# Designing a minibinder for a Microbacter fibronectin type-III domain protein

The target is a fibronectin type-III domain-containing protein from Microbacter margulisiae.

Target sequence: MRKPKLVLSFVRLSIWEKIAYYRNVVAKMKDNTLFPTPDVPIADAEKKLDEFETAAQKARDGSTADTALMHQTEEETDAIFRKLAAYVERIADGDEAIILQAGFTLSKDPSPRKQPILMVEDGAMSGSVRLRRKAVTGSRSYIWQIIVGALPATEKDWVTLGVSTQVEYIAENLTIGTRYYFRSAAVTKDGTSAFCEPVSRIVQ

Starting minibinder: SKEKREAIKQALQGELFKAVVSFLSSDLSDEEVKEIAKLTNELIKFGQKEEKELIEKIDDEEEAKKIFKEKLEEKVKELLQ

Backbone model:
């Protein structure tokens, strides 16, 4: 049986898929004892990713110069994440669990498309978003959390938004033009589930 | 003091989340689940308001945390009657 390898297919993702991919990698590698000495400090990777994301947002309706800056920061960001991938593959030495703990992709058979657990849409009014999530069997309620700006390194940074008995929650009074991250956990008779993977959205 | 305010905010949000989970984790009937969810949202609103006030008044993280925890415990008792 072939050993799984870390693959660099992420460099071919579309701009917004790529940004989401890199955010997940940063979140999983930051302050992770499995990865104590990455070739590029995670803080530096995160800073470059922020620059790339900002340039991508501006390029949406921007000039030729804005698009050029986006491409430049994309190339710089890709180079950093290639270095991180090489480091992770070196540490893992064929251990797929270690590769997955950094958030990188394996060369196994193409994984089936995962439906996201959480989806975030623009709400009916400016400054609002509609959160929807996959139902959990046996769930009695759902806890919804929010954070502004960037994915936090620790659980303590998340702010509790509210609770619902439905798989939907409306977050209101958010700052227009600001990026927020959202996550949710289900509450069952056996306790609170793990939080789903966070999803971000710039509020309109 | 921006770093201190952020640390206090994080500590108070941690206490709020613990209170919310404890409140929701009770062994509940189906009727009780709807009411508890409604009361939990009242607790969250109360906690967010108290957090803002404490951050402006208190510079010490442990003092703010102690006061906030006591206020949350009192609110829980009030909500449960």
């Amino acid at each position: 049986m072939r050993k799984p390898k870390l693959v660099l297919s992420f460099v071919r993702l579309s701009i917004w898929e790529k940004i989401a991919y890199y955010r997940n990698v940063v979140a999983k590698m930051k302050d992770n004892t499995l990865f104590p000495t990455p070739d590029v400090p995670i803080a530096d990777a995160e800073k470059k990713l922020d620059e790339f994301e900002t340039a991508a947002q501006k390029a949406r309706d921007g000039s030729t110069a804005d698009t050029a800056l986006m491409h430049q920061t994309e190339e710089e960001t890709d180079a950093i994440f290639r270095k991180l991938a090489a480091y992770v593959e070196r540490i893992a030495d064929g251990d797929e669990a270690i590769i997955l703990q950094a958030g990188f992709t394996l060369s196994k058979d193409p994984s089936p498309r995962k439906q996201p657990i959480l989806m975030v849409e623009d709400g009916a009014m400016s400054g609002s978003v509609r959160l929807r999530r996959k139902a959990v069997t046996g769930s009695r309620s759902y806890i919804w959390q929010i954070i502004v700006g960037a994915l936090p390194a620790t659980e303590k940074d998340w702010v509790t938004l509210g609770v619902s008995t439905q798989v939907e929650y409306i977050a209101e009074n958010l700052t227009i033009g600001t990026r927020y991250y959202f996550r949710s956990a289900a509450v069952t008779k056996d306790g609170t589930s793990a939080f789903c993977e966070p999803v971000s959205r710039i509020v309109q | 003091s921006k770093e201190k305010r952020e640390a206090i905010k994080q500590a108070l949000q941690g206490e709020l989340f613990k209170a919310v989970v404890s409140f929701l984790s009770s062994d509940l009937s189906d009727e009780e689940v709807k009411e508890i969810a409604k009361l939990t949202n009242e607790l969250i609103k109360f906690g967010q308001k108290e957090e803002k006030e404490l951050i402006e008044k208190i510079d010490d993280e442990e003092e703010a945390k102690k006061i906030f925890k006591e206020k949350l415990e009192e609110k829980v008792k009030e909500l449960l009657q």

All structures and binding outcomes here come from computation, not from experiment.

## L24R/S25A

What happens with arginine and alanine at positions 24 and 25 of the binder's first helix?

Prediction: Computed binding goes down sharply. Leu24 lies against the target's Ile143, Val163 and Val187, whereas Arg24 reaches to Lys189 and Gly191 and the binder shifts. Ala25 gains a backbone hydrogen bond to target Arg140, but binder Phe17, Ile44 and Gln48 lose contacts. A charge probably suits the hydrophobic patch poorly, though neither substitution is tested alone.

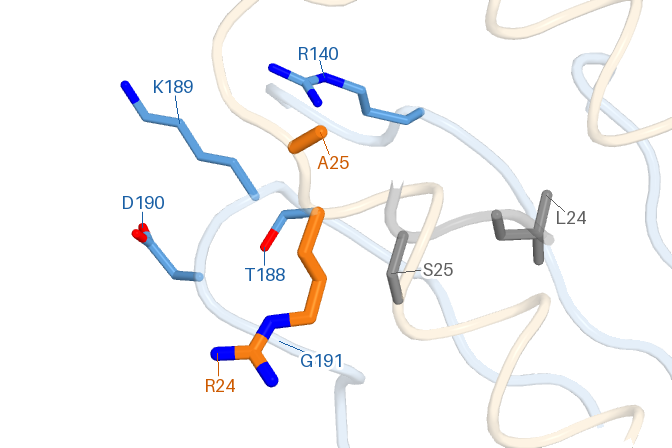
L24R/S25A near target Arg140 and Thr188 to Gly191, with the old binder overlaid on the new pose, old side chains gray, new ones orange and target residues blue. The close-ups each come from a single predicted structure, whose polar contacts are dashed; the description keeps to bonds found in a majority of the models.

## G14M

How does methionine compare with glycine at position 14 of the first helix?

Prediction: The modelled interface improves. Gly14 makes no consistent contact, while Met14 rests against the target's Glu155 and Lys156. Binder Gln13 also moves its hydrogen bond from the Thr160 backbone to that of Lys156. Added contact and better helix propensity may both contribute. G14M joins the baseline.

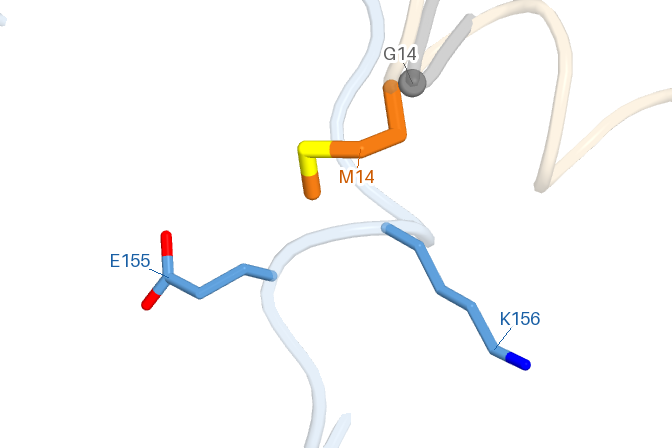
G14M beside target Glu155 and Lys156.

## V21Q

What does a polar glutamine do at position 21 of the first helix?

Prediction: Computed binding is essentially unchanged. Val21 only grazes the target's Ile143 and Thr192, and Gln21 forms a hydrogen bond to Thr192. Such a bond may do little more than replace one with water. The baseline keeps valine.

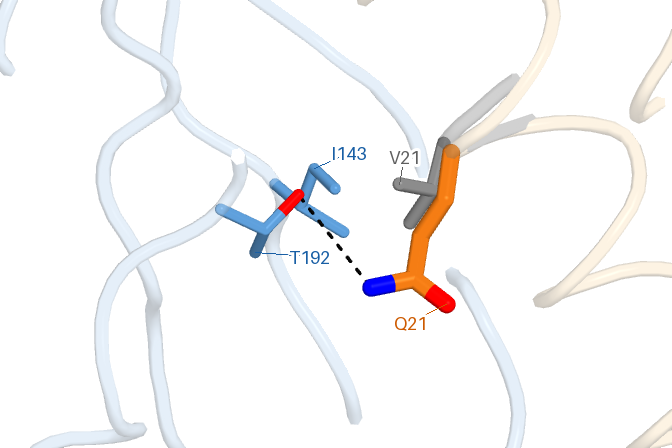
V21Q with target Ile143 and Thr192.

## T40E

How does the design respond to glutamate at position 40 of the second helix?

Prediction: The substitution is computed to be strongly unfavorable. Glu40 touches the target's Val163, as Thr40 does, but binder Leu24 loses Ile143 and Val163, and binder Leu28 loses its backbone hydrogen bond to Arg140. A longer, charged side chain beside the hydrophobic patch seems to unsettle its neighbors. Thr40 stays.

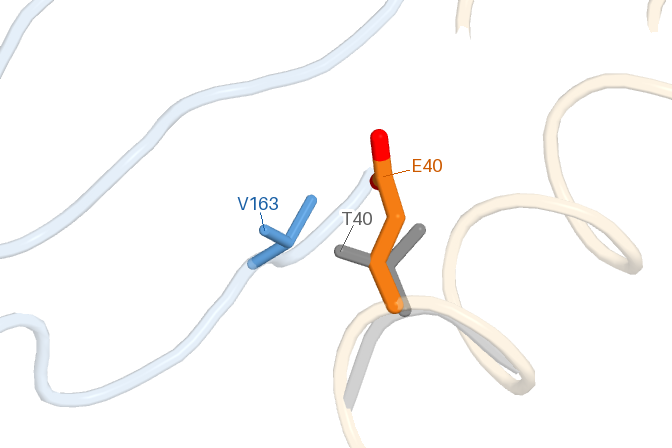
T40E next to target Val163.

## N41V

What follows from exchanging the second helix's Asn41 for valine?

Prediction: The modelled interface deteriorates severely. Asn41 hydrogen-bonds to the backbone of target Val163, and with Val41 the binder cannot be placed reliably. Valine's side chain has no way to make that bond, which suggests that the amide helps anchor the helix. Asn41 is retained.

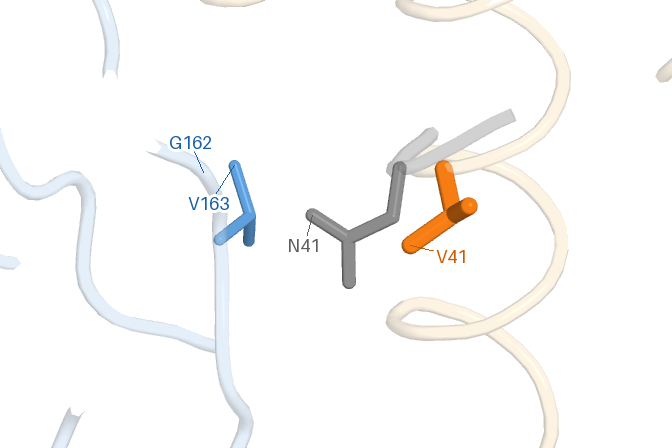
N41V with target Gly162 and Val163.

## S26N

Does it matter whether serine or asparagine occupies position 26, in the loop after the first helix?

Prediction: Predicted affinity holds steady. Either residue merely brushes the target's Arg140, so this exchange of small polar groups probably has little to act on. The baseline is unchanged.

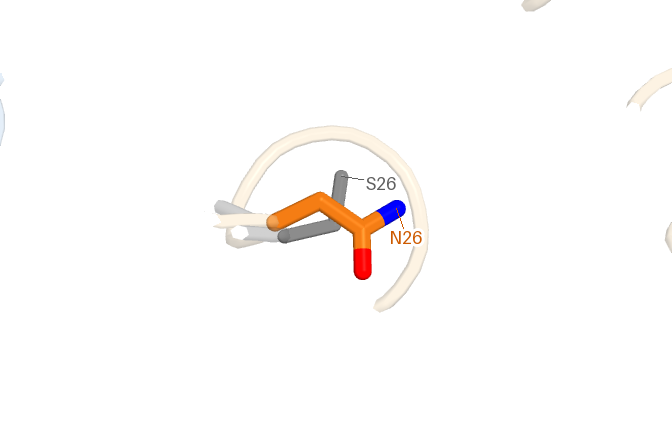
S26N, with no target residue near enough to be drawn.

## F17M

What is the effect of methionine in place of Phe17 in the first helix?

Prediction: Predicted affinity decreases steeply. Met17 meets the same target residues as Phe17, Ile143 and Phe195, although binder Gln13 loses its bond to the Lys156 backbone. These contacts do not explain so large a drop, but methionine's flexibility may play a part. The substitution is dropped.

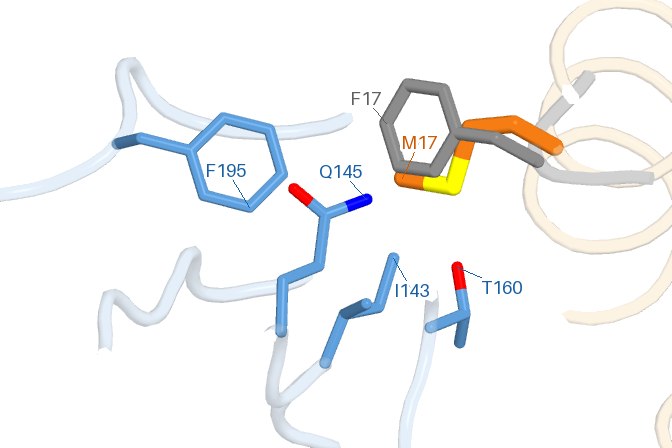
F17M among target Ile143, Gln145, Thr160 and Phe195.

## L28A

What comes of trimming the binder's loop residue Leu28 to alanine?

Prediction: Computed binding goes up. Position 28 hydrogen-bonds to the target's Arg140 through its backbone, before and after, so the contacts leave the gain unexplained. The loop may settle more easily with a small side chain. L28A is carried forward.

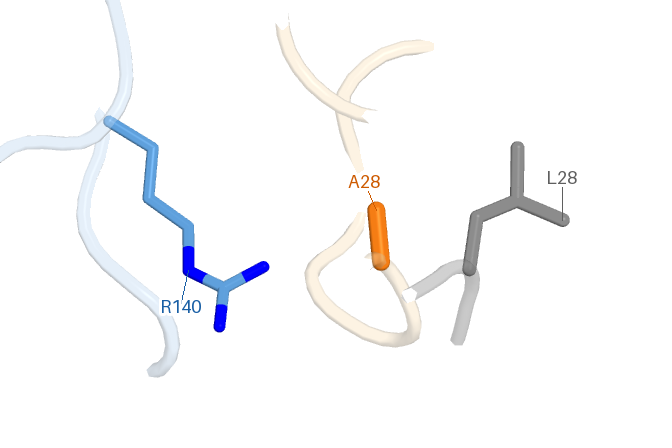
L28A beside target Arg140.

## Q48N

How does a shorter amide fare at position 48 of the second helix?

Prediction: The substitution is computed to be neutral. Asn48 preserves Gln48's hydrogen bond to the target's Thr160 backbone, so either length appears workable. Elsewhere the changes may cancel: binder Met14 loses its contacts, Val20 gains Ile143, and Gln13 switches from Lys156 back to Thr160. The baseline keeps Gln48.

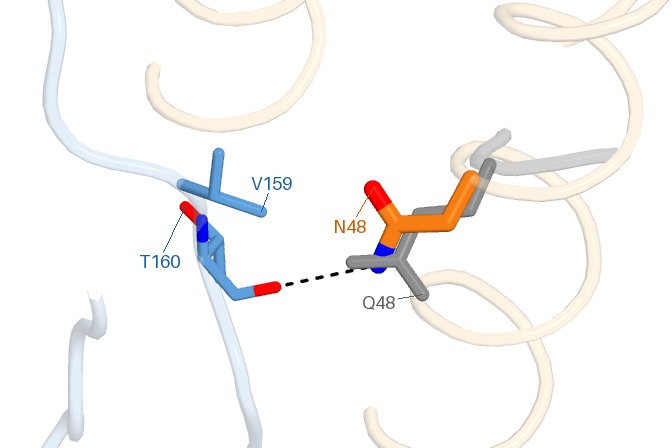
Q48N with target Val159 and Thr160.

## Q10E

What happens when Gln10, early in the first helix, becomes an acid?

Prediction: Predicted affinity decreases. Gln10 leans on the target's Lys156 and hydrogen-bonds to Asp157. Glu10 gains a salt bridge with Lys156 but puts negative charge close to Asp157, and binder Gln13 loses its bond to Lys156. Repulsion and lost hydrogen bonding apparently outweigh the attraction. Gln10 remains.

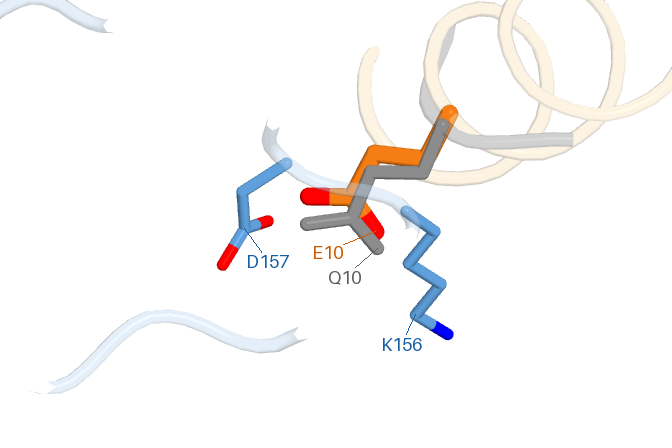
Q10E beside target Lys156 and Asp157.

## V21S/K34R

What do serine at position 21 and arginine at position 34, in the second helix, do together?

Prediction: The modelled interface is about as good as the baseline's. Ser21 replaces valine's faint contacts with a hydrogen bond to target Thr192, as glutamine did, again without net benefit. Arg34, like Lys34, only skims target Thr165. Neither substitution is kept.

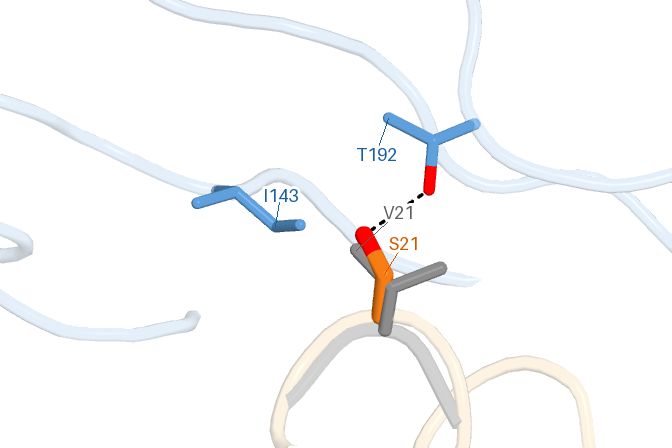
V21S with target Ile143 and Thr192.

## Q13Y

How does an aromatic ring fare at position 13 of the first helix?

Prediction: Computed binding goes down dramatically. Gln13 hydrogen-bonds to the backbone of target Lys156, while the Tyr13 design yields no trustworthy pose. Q48N removed that particular bond at no net cost, so the likelier problem is fitting a bulky, rigid ring here. Gln13 stays.

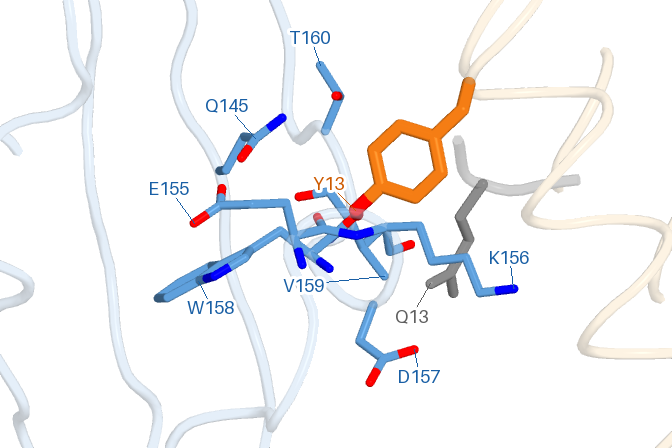
Q13Y with target Gln145 and Glu155 to Thr160.

## M14R/V20L

What results from pairing arginine at position 14 with leucine at position 20 in the first helix?

Prediction: The pair is computed to be unfavorable. Arg14 gives up methionine's contacts with target Glu155 and Lys156, and binder Gln13 loses its bond to Lys156. Leu20 presses against target Ile143 and Thr160, whereas Val20 lightly touches Ile143 and Val163. Arginine may be repelled by Lys156, or leucine may crowd the interface; this design cannot separate the two. Both are discarded.

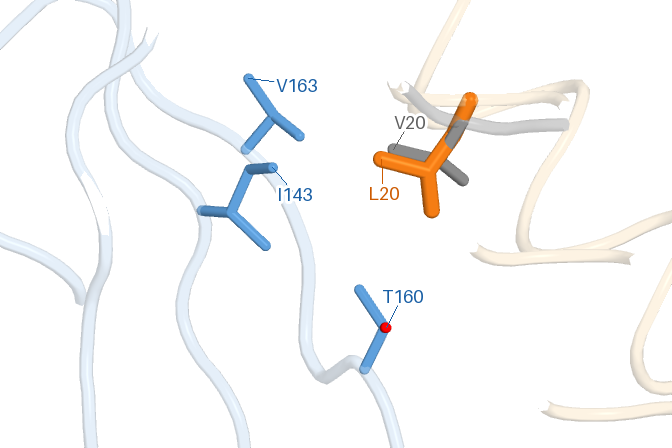
V20L with target Ile143, Thr160 and Val163.

## M14V

How does the smaller valine compare with methionine at position 14?

Prediction: Predicted affinity stays about level. Val14 still touches the target's Lys156, though the Glu155 contact and binder Gln13's bond to Lys156 disappear. Since valine matches methionine despite being a poorer helix former, nonpolar contact with the lysine may be what counts. Met14 remains in the baseline.

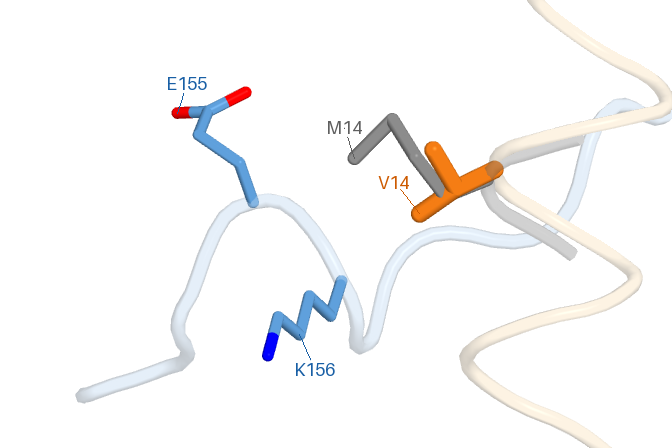
M14V beside target Glu155 and Lys156.

## V21A/S26A

What happens with alanine at both positions 21 and 26 of the binder?

Prediction: Computed binding shows no real change. Ala21 stays marginally in touch with target Ile143 and Thr192, and Ala26 gives up serine's glancing contact with Arg140. Both side chains appear peripheral, and the baseline stands.

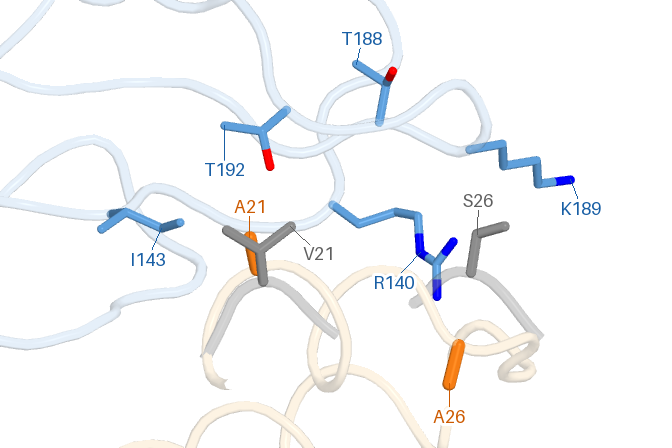
V21A/S26A with target Arg140, Ile143, Thr188, Lys189 and Thr192.

## V33F

What does phenylalanine do at position 33, near the start of the second helix?

Prediction: The modelled interface neither improves nor deteriorates. Phe33 lies against the target's Arg140, just as Val33 does. There seems to be room for a ring, but it finds no new partner and is not adopted.

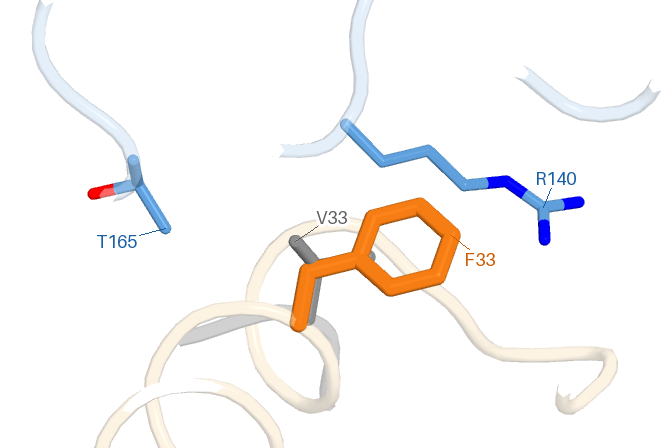
V33F with target Arg140 and Thr165.

## F17L/V33Y

How does the binder fare with leucine at position 17 and tyrosine at position 33?

Prediction: Predicted affinity increases. Leu17 keeps phenylalanine's contact with target Ile143 but loses Phe195, and binder Met14 loses Glu155. Tyr33 retains Arg140 and also reaches target Ser141, with which it forms a hydrogen bond. Because V33F was neutral, the hydroxyl is a plausible contributor, but neither substitution is isolated. Both enter the baseline.

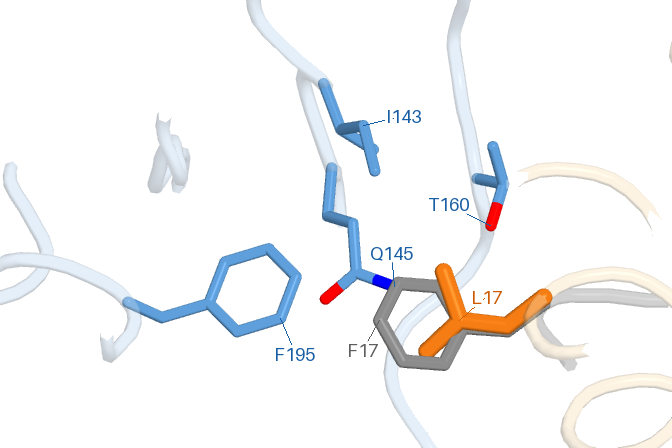
F17L among target Ile143, Gln145, Thr160 and Phe195.

## S25Q/E70Q

What do glutamines at position 25 of the first helix and position 70 of the third contribute?

Prediction: Computed binding remains much the same. Unlike Ser25, Gln25 engages the target, hydrogen-bonding to the Thr188 backbone and touching Gly191. Position 70 has no lasting target contact in either form. The added contacts bring no evident gain, and the pair is not kept.

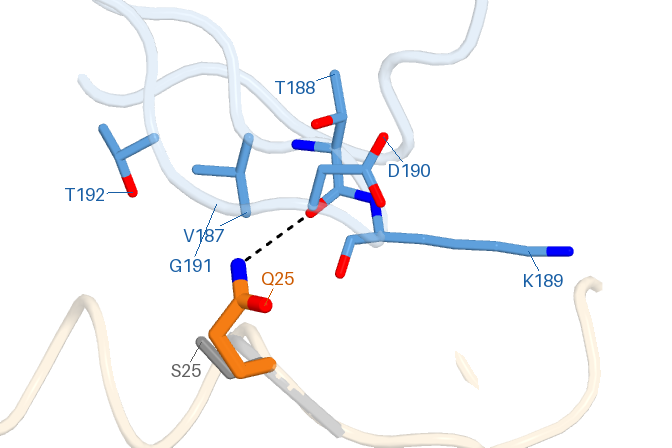
S25Q beside target Val187 to Thr192.

## What this target wants from a binder

The best design carries G14M/F17L/L28A/V33Y. Its interface is modelled with confidence, and its predicted binding is far better than that of the starting design.

Final sequence: SKEKREAIKQALQMELLKAVVSFLSSDASDEEYKEIAKLTNELIKFGQKEEKELIEKIDDEEEAKKIFKEKLEEKVKELLQ

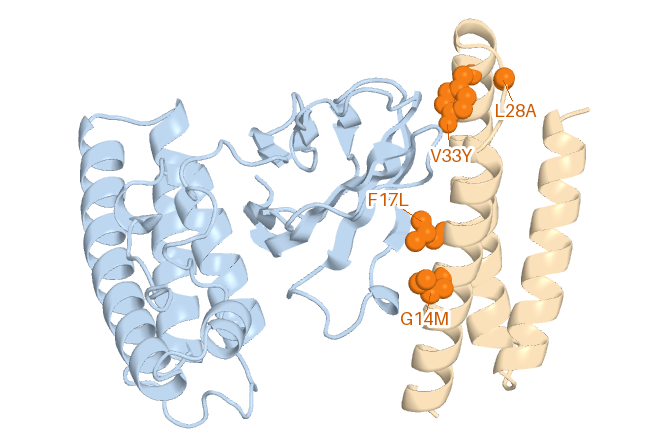
The final complex, with the target pale blue, the binder pale orange and side chains that differ from the start shown as orange spheres.

The predictions favor nonpolar cover for the target's Ile143, Val163 and Val187, supplied by binder Leu17, Val20 and Leu24 with Thr40 alongside, while Ile44 sits over target Thr160 and Gly162. Position 17 is selective: phenylalanine serves, as does leucine in company with Tyr33, but methionine fares badly.

They also favor amides that bond to the target's backbone: Asn41 to Val163, glutamine or asparagine at 48 to Thr160, and Gln13 to Lys156 and Asp157. Near that last pair, the preferred binder residues are neutral glutamine at 10 and methionine or valine at 14.

Around target Arg140, the favored arrangement has a small Ala28 in a binder loop that hydrogen-bonds through its backbone, a salt bridge from binder Asp30, and Tyr33 reaching target Ser141.

The predictions argue against glutamate at binder positions 10 and 40, tyrosine at 13 and valine at 41. Arginine at 14 or 24 is also suspect, though each appears only in a pair. Extra hydrogen bonds from positions 21 and 25 bring no computed benefit in the designs tried.